User: How can a nanobody grip a surface where small hydrophobic patches lie among many charged side chains? Covering the patches is favorable, but stripping water from a charge is costly unless it finds a partner. My target is an ASCH domain-containing protein from Bacillota.

Target: MKVLTIKQPWATLIMQGDKRFEFRSWQTKYRGDLLIHAGKGIDKEAMKRLAKYIPKDMPSGKILGKVTLVDCIKCDDDFKGKCLKENKDVYAKSTFIEKFAWQLENAEVFDEPIDAKGKLSLWEYDI

Starting nanobody: QVQLQESGGGLVQAGGSLRLSCAASGYDFSKYPMGWYRQAPGKEREFVAAIRGLGRTRYADSVKGRFTISRDNAKNTVYLQMNSLKPEDTAVYYCAAVVTLDGVMRRYWGQGTQVTVSS

Modelled complex:
Amino acid sequence: MKVLTIKQPWATLIMQGDKRFEFRSWQTKYRGDLLIHAGKGIDKEAMKRLAKYIPKDMPSGKILGKVTLVDCIKCDDDFKGKCLKENKDVYAKSTFIEKFAWQLENAEVFDEPIDAKGKLSLWEYDI
Amino acid sequence: QVQLQESGGGLVQAGGSLRLSCAASGYDFSKYPMGWYRQAPGKEREFVAAIRGLGRTRYADSVKGRFTISRDNAKNTVYLQMNSLKPEDTAVYYCAAVVTLDGVMRRYWGQGTQVTVSS
């Protein structure tokens, strides 16, 4: 199954339903089930900005669950405006440096997170 | 222990209104999104509405303009105001949250409350 490694707190926010768009410099034709892996990296600026909205302790180095990748959207000014209206705290201006938004839906948290090392881009894990 | 308890379901005629409540305990309620889901007999559970800890709301297309989700963080309670009810809204309604305690992320469900909309 395809896996995407994401820094905290973003992996947690995706699985909690607070973040529907993951931004990347590259797009994919893949659609369907996508495992969300929380990497060991953290976004320190996001941790500060979002501190009152996120858990103090978050999983790290683990596959948390799955989402459905339903679209890849080129980021234009109209799309940036939609993201800011949806959540101006999650989607800061620096988010829109990236060219593509991966639309994620139907987050499903596993009962048991899976220990795994993160890898670049879309990678495979035998689930 | 995370616990979610729904209330406010019942029998109502089409065009009527109901207000559901979900009392939450065992976690820092204000930090987490809350959602409502429903399951009609013989169907899969479907998304209805969500409200985030940041105050933003989201609705399924089938309920937009008729249902309103809200929260009272002082009472650890989320509400679903359901107006202009239709027979197709008949279902068991569940509240839900994804909560992380001590680094463990889990989805929690309430027990559900029955809503029946008669013609």

Advisor: Each replacement has to be judged on both shape and polarity. The structures and binding changes here come from a model's assessment of each variant's interface, not from measurement. Each trial is compared with the best design so far, and numbering runs sequentially along each chain, not by an antibody scheme.

User: Would you expect K31→I + L54→F to destabilise the complex?

Advisor: No, the complex is predicted to be stabilised, and both replacements are kept. In CDR1, K31 lies against target K52 and hydrogen-bonds to the backbone of target I54, whereas I31 rests on target Y53. In CDR2, F54 keeps leucine's contact with Y53 and also reaches target N87. More nonpolar surface around the tyrosine may explain the pair's gain.

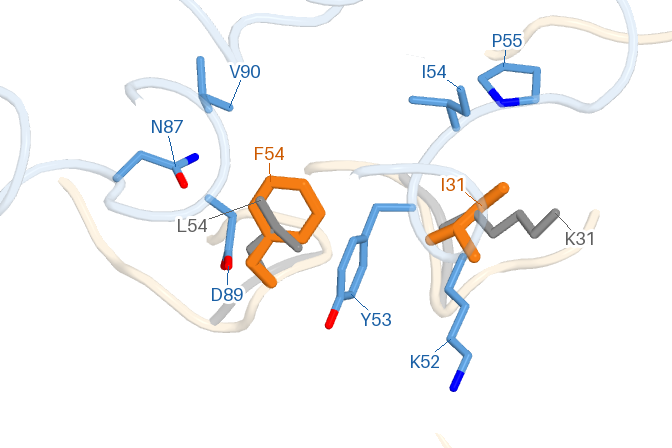
K31→I + L54→F, with old side chains gray, new ones orange, and target residues including Y53 and N87 blue. Each close-up shows one of several predicted models, with close polar atoms joined by dashes; the discussion ignores those that don't recur across predictions.

User: Should V98→D + D102→T be avoided?

Advisor: Yes, predicted binding drops sharply, so neither is kept. In CDR3, V98 sits against target Q16 and V109, while D102 lies near the like charge of target D57. The variant cannot be placed reliably, so its contacts are unknown. Burying a carboxylate beside V109 is a plausible cost, but that replacement is not isolated.

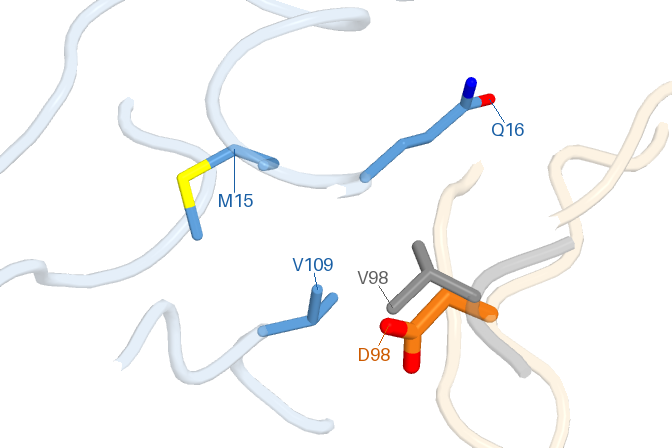
V98→D beside target M15, Q16 and V109.

User: Does P33→T + T100→I leave affinity unchanged?

Advisor: No, predicted affinity increases, and both carry forward. In CDR1, P33 touches target Q16 and D18, while T33 offers D18 a hydrogen bond. In CDR3, T100 meets only target P55, but I100 extends to M58 and P59, a nonpolar patch that seems to suit it. The binder's backbone also gains hydrogen bonds from V98 to target Q16 and from G103 to target D57.

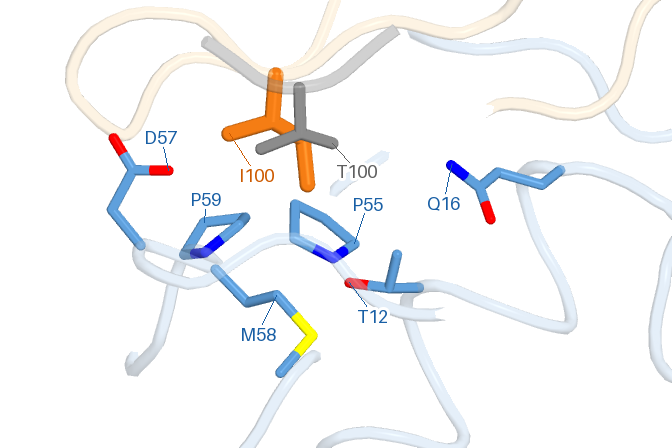
T100→I near target P55, M58 and P59.

User: Quick question: does M105→W + R106→H make it bind better?

Advisor: No, it is predicted to bind far worse, and the pair is dropped. CDR3's M105 nestles among target T12, M15, L64 and V109, and tryptophan trades L64 for P59. R106 only grazes target V109 and D111, and H106 finds no steady partner. The binder shifts, losing its T33 hydrogen bond to target D18, perhaps because the rigid indole fits poorly.

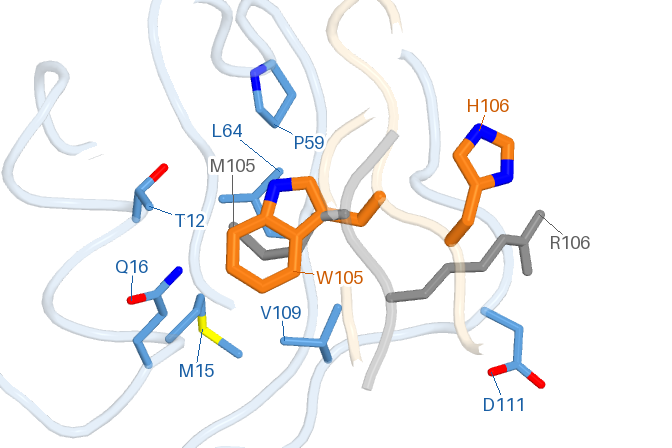
M105→W + R106→H with target T12, M15, L64, V109 and D111.

User: Suppose I31→K + F54→L were introduced. What would happen?

Advisor: Binding would be expected to weaken, so I31 and F54 stay. In the best design so far, I31 touches target P55, and F54 touches target K52 and Y53. Lysine merely brushes target residues 52 to 54, and leucine keeps only Y53. This reversal supports the first trial, though it again tests the two together.

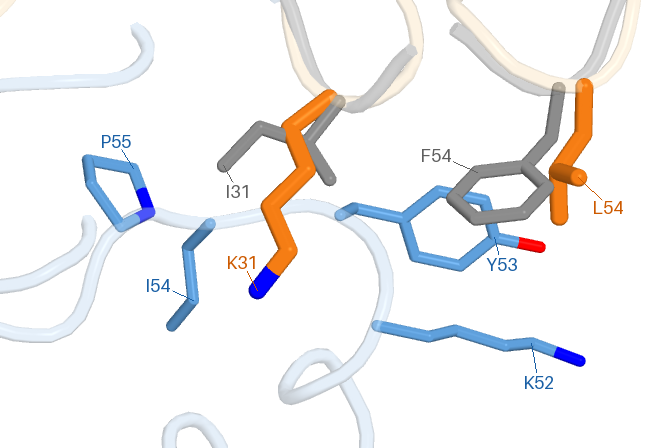
I31→K + F54→L beside target K52, Y53, I54 and P55.

User: Can you tell me how binding shifts, if at all, with V98→I + M105→Y?

Advisor: Predicted binding shifts steeply downward, and neither is adopted. I98 still touches target V109 but loses valine's packing and backbone hydrogen bond with target Q16. Y105 gives up methionine's contacts with target T12 and M15 and picks up P59, while the binder changes position. Both side chains are larger, which suggests there is little spare room here.

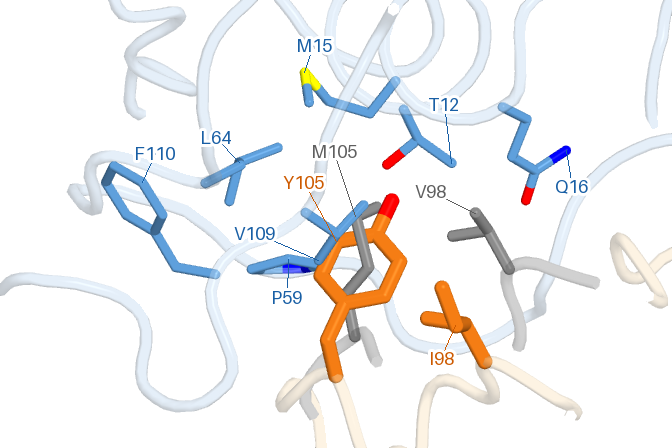
V98→I + M105→Y among target T12, M15, Q16, L64 and V109.

User: Would you expect R52→T to destabilise the complex?

Advisor: No, the modelled complex is greatly stabilised, and T52 joins the best design so far. CDR2's R52 forms a salt bridge with target D18, whereas threonine hydrogen-bonds to D18 and also lies against target G17. The binder resettles, bringing I31 onto target Y53 and I54, while T33 swaps its bond to D18 for a backbone hydrogen bond to target Q16. The shorter side chain may permit a closer fit that outweighs the salt bridge.

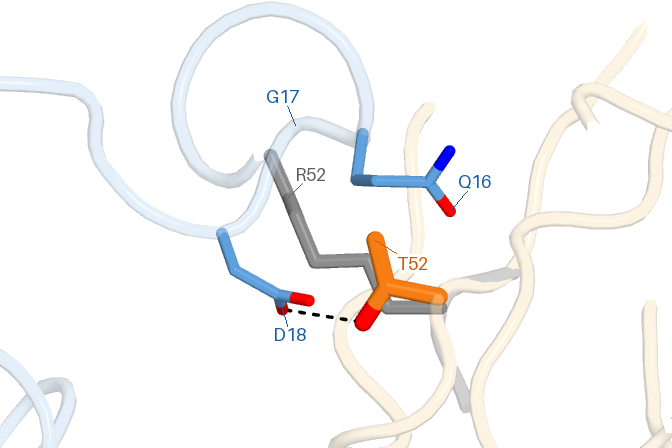
R52→T by target Q16, G17 and D18, with the old binder laid onto the new pose.

User: Should F54→R be avoided?

Advisor: Yes, computed binding drops, so F54 remains. Its ring now contacts target D18, Y53, N87, D89 and V90. Arginine makes a salt bridge with D89 but loses N87 and V90, so broad packing appears to be worth more here than a charge pair.

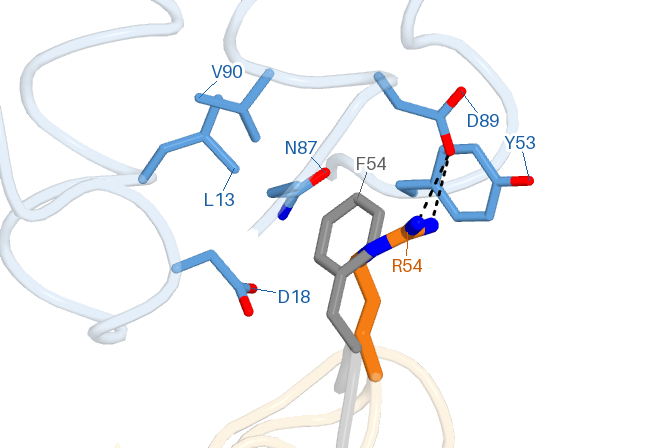
F54→R among target D18, Y53, N87, D89 and V90.

User: Does G103→K leave affinity intact?

Advisor: Yes, predicted affinity is about the same, and the design keeps G103. This CDR3 glycine skims target D57, M58 and P59, while lysine rests against D57. Opposite charges may gain little from meeting if both remain well hydrated.

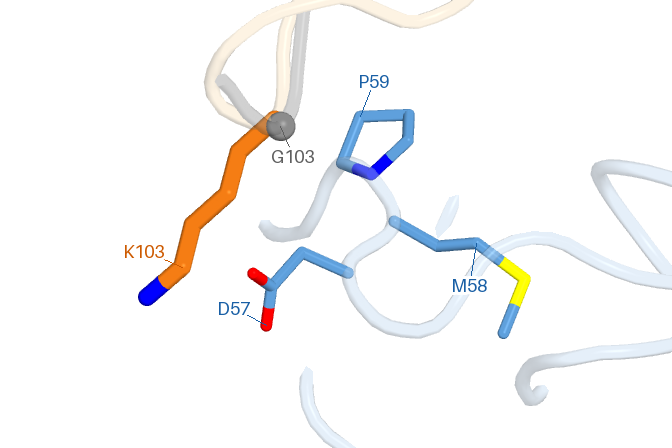
G103→K near target D57, M58 and P59.

User: Quick question: does F54→T + R56→Y improve binding?

Advisor: No, it is predicted to bind worse, and both are set aside. Of phenylalanine's partners, T54 retains only target Y53. CDR2's R56 forms a salt bridge with target E86, despite lying near target R20, whereas tyrosine simply touches E86. Binder Y37 and R107 also lose their bonds to target E108. Lost packing and lost charge pairing could both contribute.

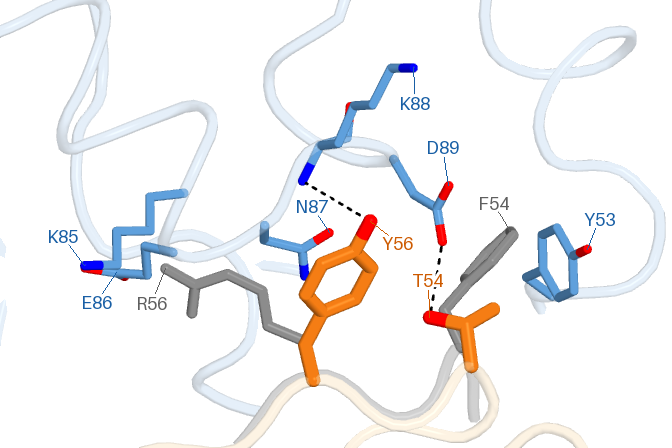
F54→T + R56→Y near target Y53, E86 and N87, with the old binder laid onto the new pose.

User: Suppose the binder carried F54→I + R56→Q. What would happen?

Advisor: Binding would be expected to weaken greatly, so neither carries forward. I54 holds target Y53 and D89 but misses the ring's other partners. Q56 hydrogen-bonds to target N87, and the salt bridge to target E86 disappears. The binder moves and its I31 leaves target I54 and P55, suggesting that these CDR2 contacts help position CDR1.

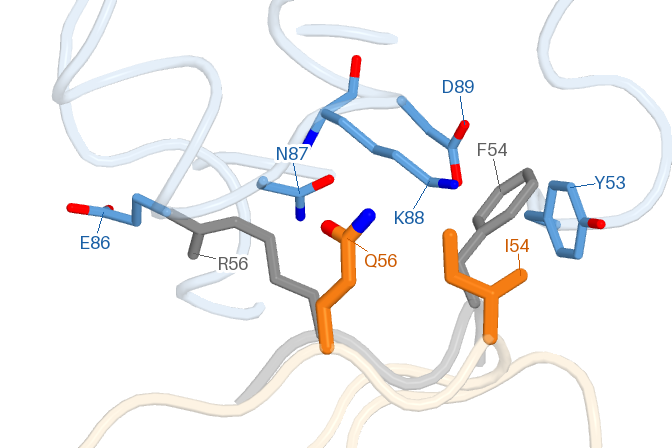
F54→I + R56→Q near target Y53, E86, N87 and D89, with the old binder laid onto the new pose.

User: How does binding shift, if at all, with Y32→L?

Advisor: It shifts downward in the prediction, so Y32 stays. This CDR1 tyrosine leans on target P55, while leucine makes no lasting contact. Neighboring T33 also loses hydrogen bonds to target Q16. Aromatic rings pack well against proline, and this one may steady the loop.

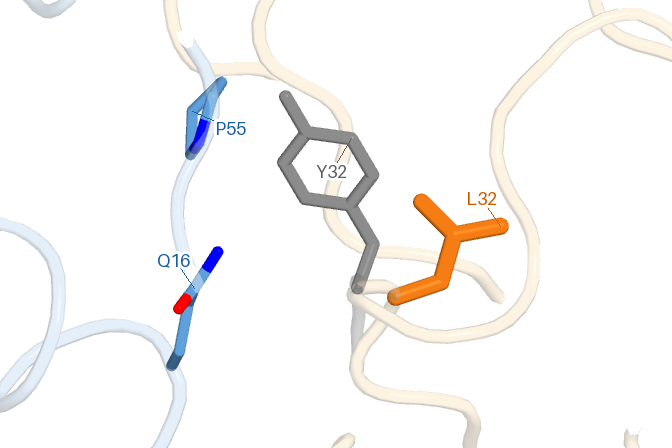
Y32→L beside target Q16 and P55.

User: Would you expect I31→W + I100→F to destabilise the complex?

Advisor: Yes, it is predicted to be strongly destabilised, and both isoleucines remain. W31 keeps target Y53, I54 and P55, adding K56 and a hydrogen bond to the K52 backbone. F100 loses target T12 and P55 and gains D57. Hydrogen bonds from T33 to target Q16 and from Y37 to target E108 vanish, so the added bulk may disturb the wider fit.

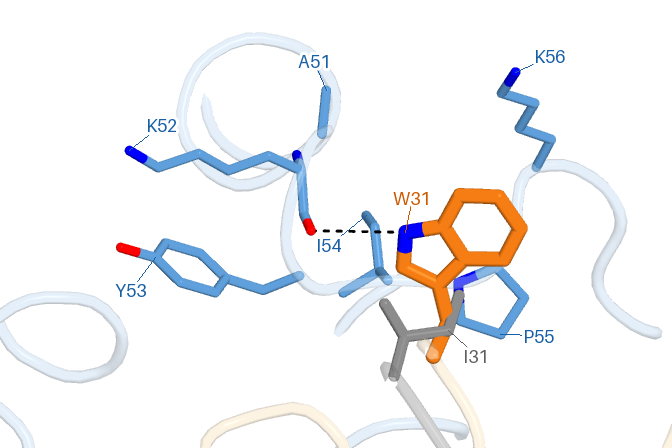
I31→W along target K52, Y53, I54, P55 and K56.

User: Should R58→L + I100→H be avoided?

Advisor: Yes, modelled binding falls a long way, and the pair is discarded. CDR2's R58 hydrogen-bonds to target N106 and the A107 backbone, while I100 covers target T12, P55, M58 and P59. No dependable arrangement emerges for the variant. Leucine cannot form those hydrogen bonds and histidine is more polar than isoleucine, so either could be responsible.

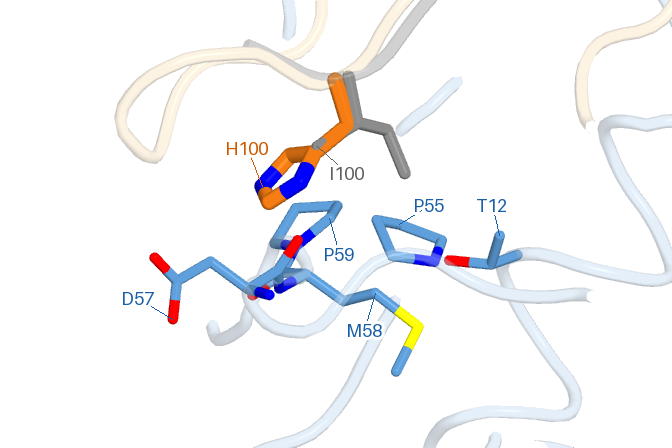
I100→H near target T12, P55, M58 and P59, with the variant laid onto the earlier design's pose.

User: Does R56→Q alone leave affinity intact?

Advisor: No, predicted affinity drops, so R56 is retained. Glutamine touches target E86 and N87 but cannot form arginine's salt bridge, and binder T52 loses its hydrogen bond to target D18. The fall is smaller than with F54→I + R56→Q, implying that F54→I adds its own cost there.

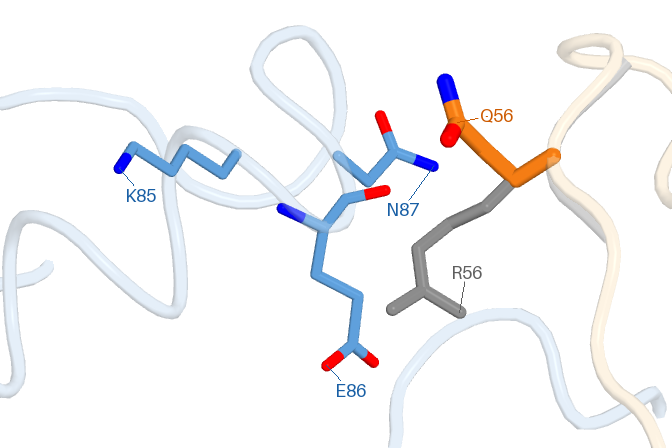
R56→Q by target K85, E86 and N87, with the old binder laid onto the new pose.

User: Quick question: does R56→Q + G103→D make it bind better?

Advisor: No, computed binding is worse, and neither is kept. Q56 replaces the salt bridge with hydrogen bonds to target N87 and the E86 backbone. Where glycine makes only faint contact, D103 bonds to the backbone of target M58 but approaches the negative charge of D57. The outcome resembles R56→Q alone, so aspartate offers no evident rescue.

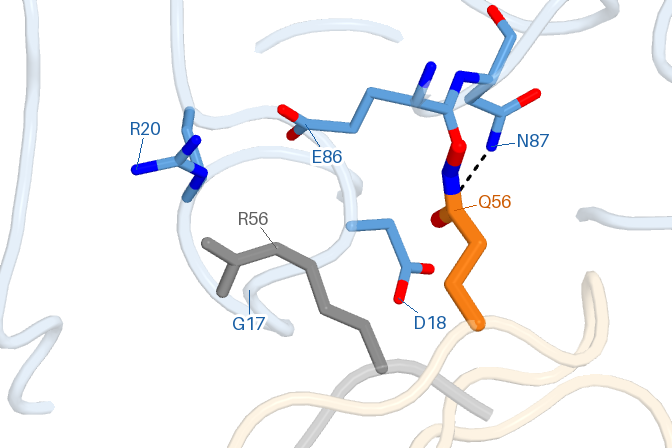
R56→Q with target R20, E86 and N87.

User: Which design comes out best overall, and what does this target want?

Advisor: The best combines K31→I + P33→T + R52→T + L54→F + T100→I. It is predicted to bind far better than the start, with a confidently modelled interface.

Final nanobody: QVQLQESGGGLVQAGGSLRLSCAASGYDFSIYTMGWYRQAPGKEREFVAAITGFGRTRYADSVKGRFTISRDNAKNTVYLQMNSLKPEDTAVYYCAAVVILDGVMRRYWGQGTQVTVSS

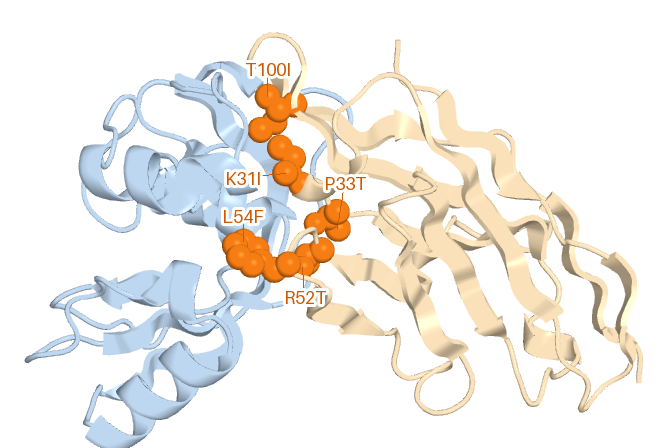
The whole final complex, with the target pale blue, the binder pale orange, and side chains that differ from the start as orange spheres.

The predictions favor moderately sized hydrophobic side chains on the target's nonpolar patches: I31 on target Y53, I54 and P55, V98 on target V109, I100 on target P55, M58 and P59, and M105 among target T12, M15 and L64. These preferences rest on paired replacements, so each is tentative. Single replacements support aromatic rings at binder positions 32 and 54, against target P55 and the surface around target Y53 and V90, respectively.

Among polar contacts, they favor short hydrogen-bonding side chains along target Q16 to D18, most clearly T52 and probably T33, with R56 pairing with target E86. Binder R58, R106, R107 and framework Y37 add polar contacts along target N106 to E112, though their individual worth is untested. Binder position 103 tolerates lysine.

The predictions argue against arginine at binder positions 52 and 54, even with a salt bridge available, and against removing the charge at 56. Less directly, they discourage bulky aromatics at 31, 100 and 105, and charged or polar side chains at 98 and 100.